The starting design was an 88-residue helical minibinder against a predicted flavin-nucleotide-binding protein from Blastocatellia, or possibly one domain of that protein. All structures and binding changes described here were computed, and none was measured in the lab.

Target sequence: MIVPLSDEEARELLRRNKLARLGCITDKWPYVVPVNYIYDDGAVYLHSLPGMKINALRARPEACLQVDEIEDDRRWRSVIAFGHYEEIKDSRRSFYLNELLRHFPWLTPVESRIAFDAEPVPVIIFRIRIEELTGLKEE

Starting binder sequence: DRAERIARRVFRRTSLRRLRRIAREEGLELSDEEIKRLFLAVARYRFRKYADAGDLSDDEIVDLIVEGAPDAFRSFLRWRRRRRRRRR

The predicted pose of the binder on its target:
């Protein structure tokens, strides 16, 4: 049976996970990509290289972030957080950069190529302050 | 330069034995020279990410890179093993 998560269950699922699907509005298609995040005090924090998702979020900051835990096709839970993209450019930037790199020390394939090619690395730190949180589970 | 200096400091604090083990686990046969060169590339990349923040000392940056170095190196080698040439 599919039932709603409580608010507490939804926040706890966000808190204990680190991998999400970030949803962005683009001119043509909905755009969804896997991302790592940290949940802190009603917001999710992420880092990114420049690219399509950043361009989309700068143009249309409405975003969502979906997280789930799946044991099988009949036992799962999922939350969606809705909010707006905000780049972190103030004194909090170095704190969240350090926390993100401590939690996610590995390199993505794109980062590995950049490291191999020795290209410049402009890092963007951003958050989505959660304005609405919904969740479902199947028992 | 600063990135190279920091990367060499990180390498001195890293066990070459552990880096060899990581390479073998990822299915790569690399000389010590190649291991060092590839590790320094990863360390320089990590330095550039931290330096962008602008308010960390060299010692703080070295400590943070050393902490994550095994995971960063492993993922880099995994990518290198799996990657397809750009022109295909």
């Amino acid at each position: 049976m599919i039932v709603p998560l409580s608010d507490e269950e939804a926040r706890e699922l966000l808190r204990r996970n680190k991998l999400a699907r970030l949803g962005c509005i683009t001119d043509k298609w909905p755009y969804v990509v896997p991302v790592n995040y940290i949940y802190d005090d009603g917001a999710v924090y992420l880092h990114s290289l420049p690219g399509m998702k950043i361009n989309a979020l700068r143009a249309r900051p409405e975003a969502c972030l979906q997280v789930d835990e799946i044991e099988d096709d009949r036992r799962w839970r999922s939350v969606i957080a809705f909010g707006h993209y905000e780049e972190i450019k103030d004194s909090r930037r170095s704190f969240y950069l350090n926390e993100l790199l401590r939690h996610f020390p590995w390199l993505t394939p794109v980062e590995s190529r950049i490291a191999f090619d020795a290209e410049p690395v402009p890092v963007i730190i951003f958050r989505i302050r959660i304005e609405e949180l919904t969740g479902l589970k199947e028992e | 330069d600063r990135a190279e200096r920091i990367a060499r400091r990180v390498f001195r604090r890293t066990s070459l034995r552990r880096l060899r083990r990581i390479a073998r686990e990822e299915g790569l046969e690399l000389s010590d020279e190649e291991i060092k060169r590839l590790f320094l590339a990863v360390a320089r990349y990590r330095f550039r990410k931290y330096a962008d923040a602008g308010d960390l000392s060299d010692d703080e940056i070295v400590d943070l890179i050393v902490e994550g170095a095994p995971d960063a190196f492993r993922s880099f080698l995994r990518w290198r093993r799996r990657r397809r040439r750009r022109r295909r």

The binder lay against the target with its third and fourth helices and the loop between them. From helix 3, Tyr45 packed against the target's Leu107, Glu111, Ile114 and Ala115, while Arg46, Arg48, Lys49 and Asp52 made polar contacts. From helix 4, Ser75 met the target loop containing Trp106 and Leu107, and Phe76, Trp79 and Arg80 covered the helical stretch from Pro109 to Phe116. Every substitution below was made in the binder, and each mutant was compared with its parent sequence, the best design up to that point.

The first mutant, R46Y/R48F, replaced arginines that hydrogen-bonded to the target backbone, Arg46 at Pro105 and Arg48 at Glu119. After these substitutions, the binder was predicted to show a large loss in affinity, and it could not be placed reliably on the target. Aromatic rings probably could not reproduce the reach and hydrogen bonding of arginine, although the pair did not reveal which position mattered.

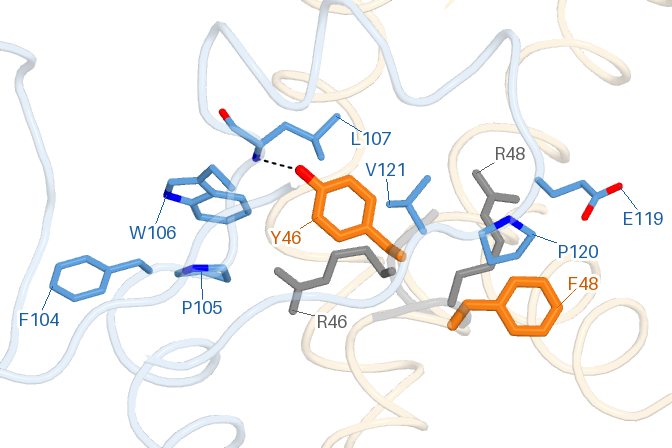
R46Y/R48F near the target's Pro105 and Glu119, with old side chains in gray, new ones in orange and target residues in blue. Here and below, any dashes link polar atoms that lie close in one sampled model; the text counts only contacts that most of the models share.

F76N changed a phenylalanine that rested on the target's Ser112, Ala115 and Phe116. The computed effect was strongly unfavorable for binding, with no dependable arrangement of the complex. Asparagine is smaller and polar, so it likely left this mostly nonpolar patch poorly covered.

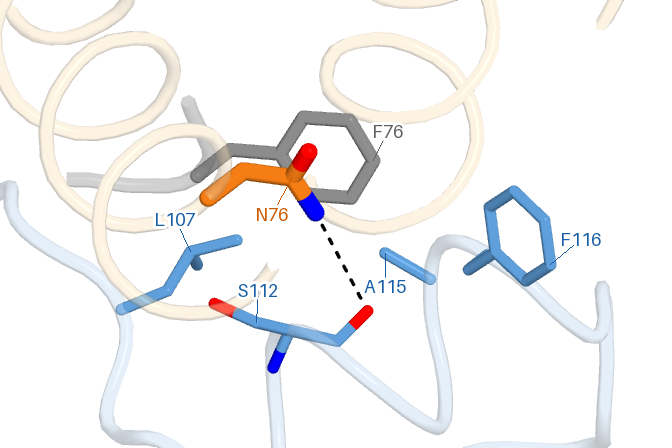
F76N beside the target's Ser112, Ala115 and Phe116.

In A53Y/W79K, the original Ala53 touched the target's Ser94, and Trp79 spread across Pro109, Ser112, Arg113 and Phe116. Under this pair, predicted binding was far worse and the binder's position became uncertain. Lysine may have traded a broad ring for a positive charge near the target's Arg113, or tyrosine may have been too bulky for the alanine's place.

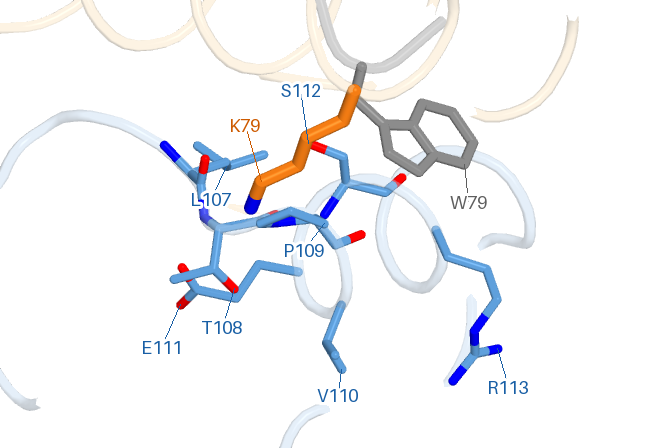
W79K, laid onto the parent's pose, near the target's Pro109, Ser112 and Arg113.

W79I altered the same tryptophan alone, on its patch between the target's Pro109 and Phe116. In the prediction, this amounted to a major setback. Isoleucine still touched Pro109 and Ser112 but no longer reached Arg113 or Phe116. The binder's Ala41 picked up Phe116, while its Asp52, Ser75 and Phe76 each gave up some contact. Being hydrophobic was evidently not enough, and the site seemed to need the breadth of the indole ring.

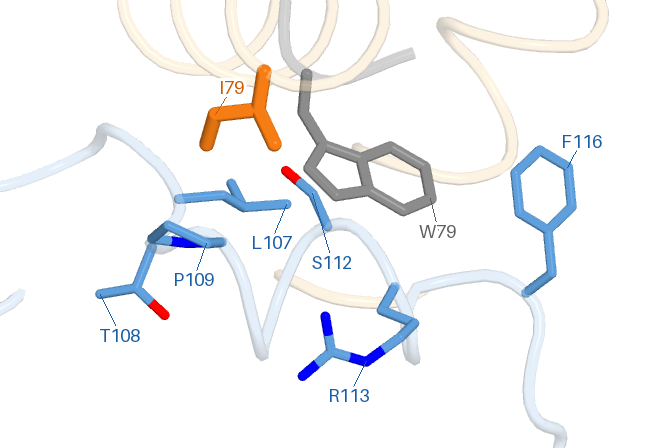
W79I with the target's Pro109, Ser112, Arg113 and Phe116.

D52A/G68I involved Asp52, which formed a salt bridge and a backbone hydrogen bond with the target's Arg93, and Gly68, which only grazed Pro105. The predicted effect was stronger binding, and this mutant became the parent sequence. Ala52 kept little contact with Arg93, but Ile68 packed against Leu101, Arg102 and Pro105. Elsewhere in the binder, Tyr50 gained a hydrogen bond to the target's Asn98, Ala72 met Leu107, and Ala53 switched from Ser94 to Arg93.

Glycine has no side chain and is a poor helix former, so isoleucine plausibly filled an empty space and steadied helix 4. Neither substitution was tested alone, however, so the credit belonged to the pair. The result did suggest that the salt bridge to Arg93 was dispensable.

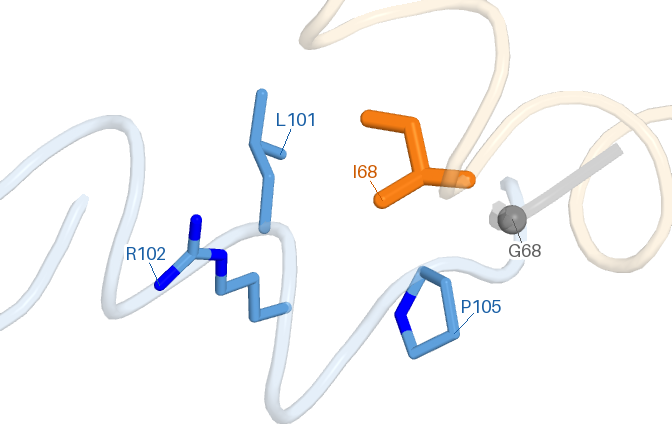
G68I facing the target's Leu101, Arg102 and Pro105.

Y45E/E67R replaced Tyr45, with its hydrophobic packing and hydrogen bond to the target's Glu111, and Glu67, which lay against Arg102 in a salt bridge. With both in place, the binder was expected to lose much of its affinity, and no trustworthy complex emerged. Each substitution put a charge near a like charge on the target, so either could have been responsible.

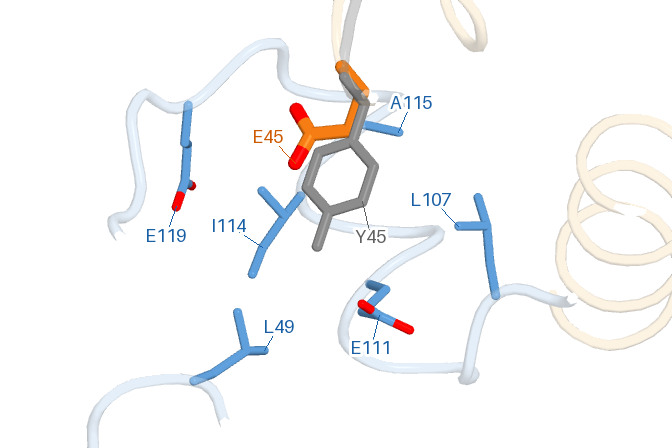
Y45E, superimposed on the parent's pose, near the target's Leu107, Glu111, Ile114 and Ala115.

R46G removed the side chain that hydrogen-bonded to the backbone of the target's Pro105. Its modelled effect on binding was highly unfavorable, leaving the docking unresolved. This single change showed that position 46 mattered in its own right, probably through the lost hydrogen bond, though glycine may also have loosened helix 3.

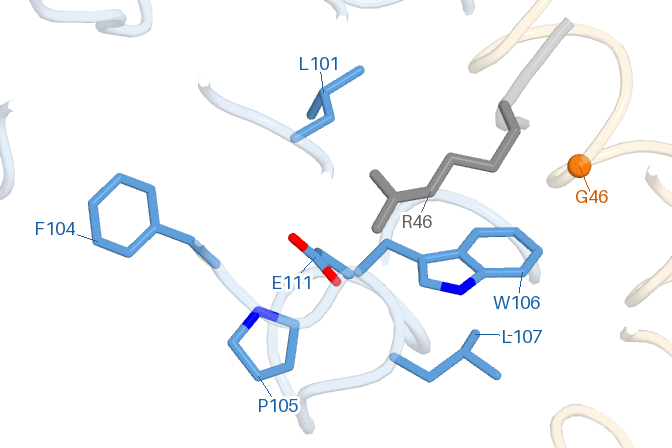
R46G beside the target's Leu101, Pro105, Trp106 and Glu111.

R48Y/A52R changed residues that made only marginal contact in this parent, Arg48 with the target's Glu119 and Ala52 with Arg93. Under these substitutions, computed binding was much worse, and the binder found no well-defined placement. Such faint contacts hardly accounted for the loss, so the incoming side chains were the likelier cause. Arginine at 52 could have repelled Arg93, though a cost from tyrosine at 48 could not be excluded.

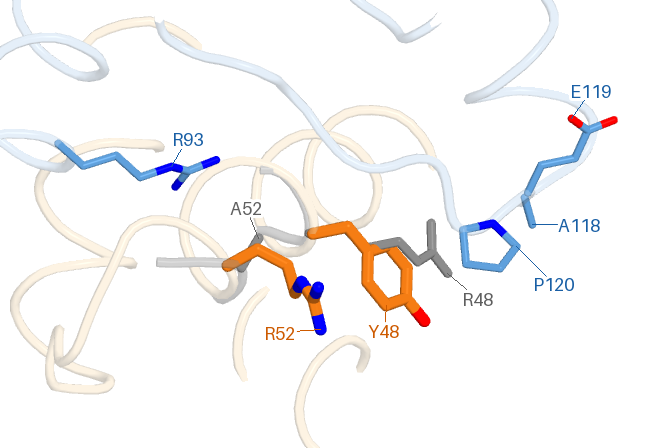
R48Y/A52R, laid onto the parent's pose, with the target's Arg93 and Glu119.

S75Q lengthened a serine that sat against the target's Trp106 and Leu107 and hydrogen-bonded to the Leu107 backbone. The prediction was a severe setback, with no credible binding geometry. Glutamine can also donate hydrogen bonds, but it was probably too long for a spot where helix 4 ran so close to the target loop.

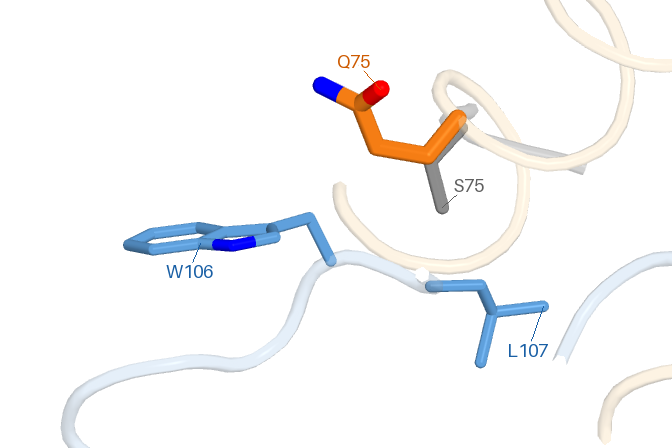
S75Q next to the target's Trp106 and Leu107.

Y45I acted alone on the tyrosine that lay among the target's Leu107, Ile114 and Ala115 and bonded to Glu111. The expected effect was far weaker binding, and the orientation of the binder was left in doubt. Isoleucine kept the nonpolar character but lacked both the flat ring and the hydroxyl, which suggested that the site needed one or both.

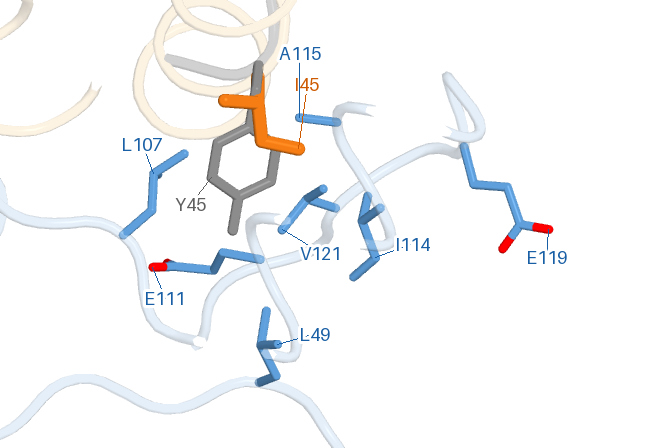
Y45I among the target's Leu107, Glu111, Ile114 and Ala115.

L56Y/W79H changed Leu56, a loop residue that by now touched the target's Ser94, along with Trp79 on the Pro109 to Phe116 patch. After these substitutions, predicted affinity fell sharply and the complex could not be modelled with confidence. Histidine's smaller, more polar ring may have covered too little, consistent with W79I, but the tyrosine's share remained unknown.

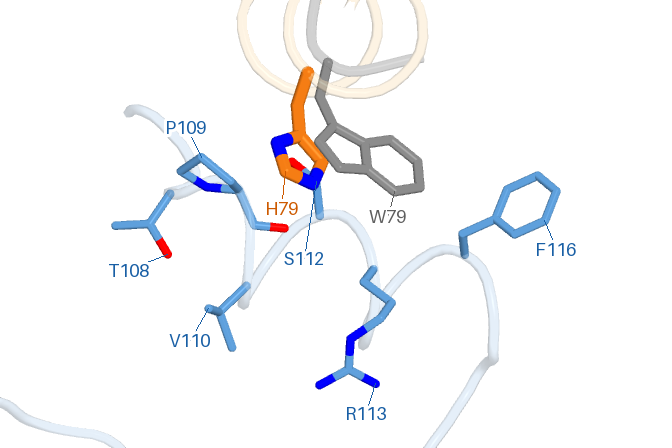
W79H, overlaid on the parent's pose, with the target's Pro109, Ser112, Arg113 and Phe116.

A52K replaced the alanine that just brushed the target's Arg93. The computed effect was very unfavorable for binding, and no reliable placement was found. Position 52 had accommodated aspartate and alanine, whereas both mutants with a long, positive side chain there had fared badly. Repulsion from Arg93, crowding, or both would fit that pattern.

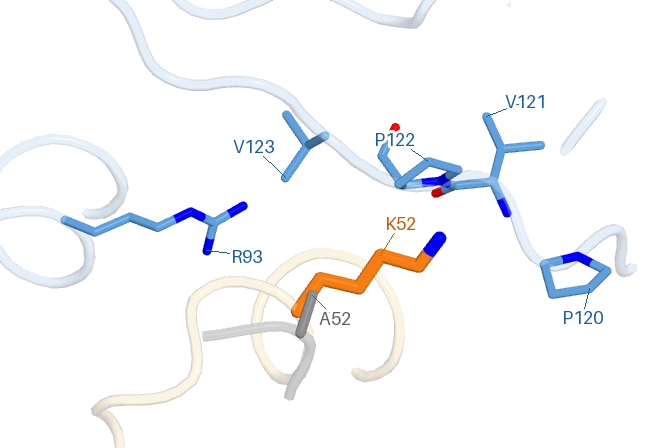
A52K, laid onto the parent's pose, near the target's Arg93, Pro120 and Val123.

A53G took away the methyl group that lay against the target's Arg93. Under this substitution, modelled binding was better, and the mutant was carried forward as the parent sequence. Gly53 scarcely reached Arg93, while the binder's Arg46 gained packing against Leu101. The local contacts did not explain the gain, but a smaller, more flexible residue may have let helix 3 settle differently.

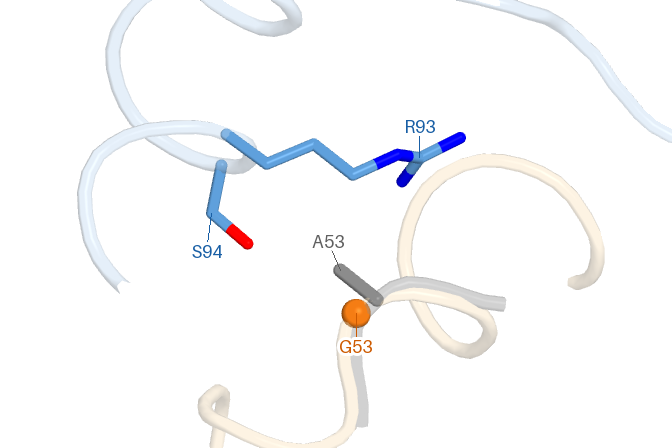
A53G beside the target's Arg93 and Ser94.

K49A shortened a lysine that formed a salt bridge with the target's Glu111 and packed against Val123. The prediction was an improvement, so this mutant became the parent sequence. Ala49 retained the Val123 contact, and its backbone hydrogen-bonded to Arg93. Meanwhile, the binder's Arg46 took over the salt bridge to Glu111 and added a hydrogen bond to the Trp106 backbone. The lysine may have been competing with that arginine, which would explain how removing a salt-bridging residue could help.

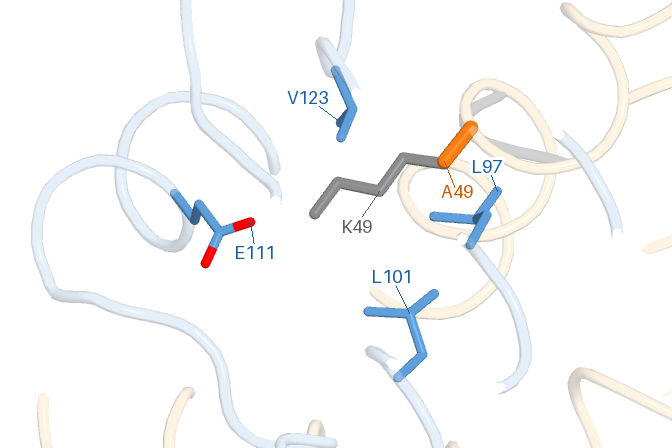
K49A with the target's Leu97, Leu101, Glu111 and Val123.

R46L replaced the arginine that now packed on the target's Leu101, bonded to the backbones of Pro105 and Trp106, and paired with Glu111. The predicted effect was weaker binding. Leu46 made only glancing contact with Leu101, and new contacts from the binder's Ala72 to the Pro105 backbone and from Phe76 to Ala115 did not make up the difference. Like glycine and tyrosine, leucine lacks the charged guanidinium group that seemed to tie this part of the target to helix 3.

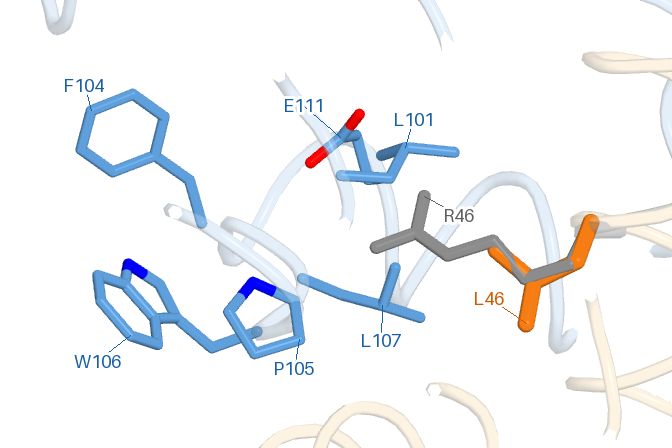
R46L near the target's Leu101, Pro105, Trp106 and Glu111.

D71G removed an aspartate side chain that rested against the target's Pro105. After this substitution, predicted affinity was about level with that of the parent sequence, which was retained. Gly71 only skimmed Pro105 and Trp106. The aspartate had formed no salt bridge or hydrogen bond with the target, so its packing probably contributed little.

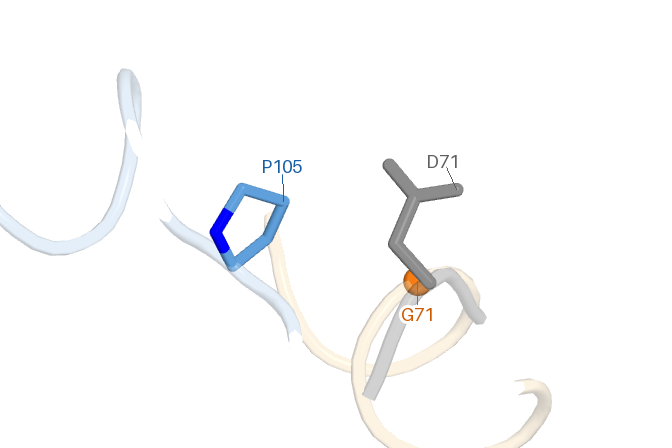
D71G beside the target's Pro105.

Y45F/S75M removed the hydroxyls through which Tyr45 bonded to the target's Glu111 and Ser75, lying against Trp106, bonded to the Leu107 backbone. The modelled effect was strongly unfavorable for binding, with no convincing arrangement of the two chains. Methionine may have crowded the loop, as proposed for glutamine, so this mutant could not establish whether the tyrosine hydroxyl itself was needed.

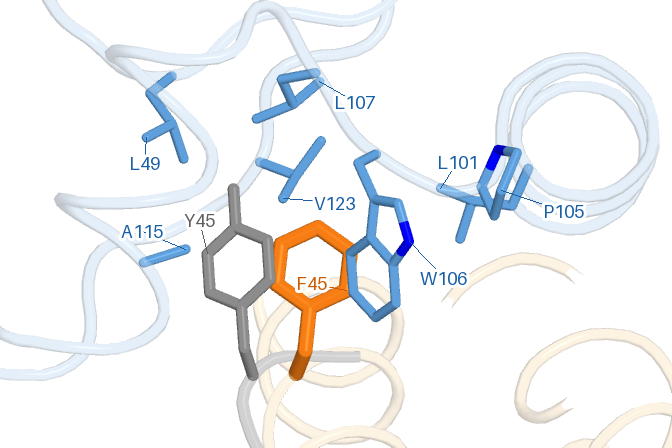
Y45F near the target's Leu107 and Ala115.

The best design overall carried K49A/D52A/A53G/G68I. It was predicted to bind far better than the starting design, and its interface was modelled with confidence.

Final binder sequence: DRAERIARRVFRRTSLRRLRRIAREEGLELSDEEIKRLFLAVARYRFRAYAAGGDLSDDEIVDLIVEIAPDAFRSFLRWRRRRRRRRR

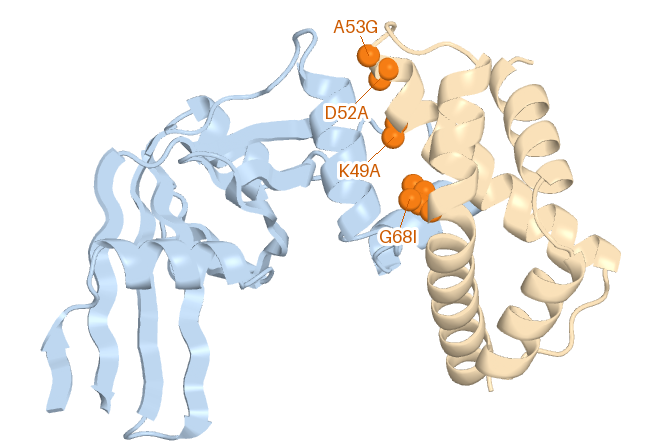
The final complex, with the target in pale blue, the binder in pale orange and side chains that differ from the start as orange spheres.

Taken together, the predictions favored large aromatic side chains over the target's Leu107 to Phe116 surface, supplied by the binder's Tyr45, Phe76 and Trp79. They also favored arginine at binder position 46, to link the target's loop backbone with Glu111, and a small hydrogen-bonding serine at 75. Isoleucine at 68 suited the patch around the target's Leu101 and Pro105, although it was introduced only together with D52A. Small residues were preferred at binder positions 49, 52 and 53, facing the target's Arg93, while position 71 tolerated losing its side chain. The changes to avoid, by these predictions, were shrinking the aromatic anchors, replacing Arg46, lengthening the side chain at 75, and putting a long, positive residue at 52.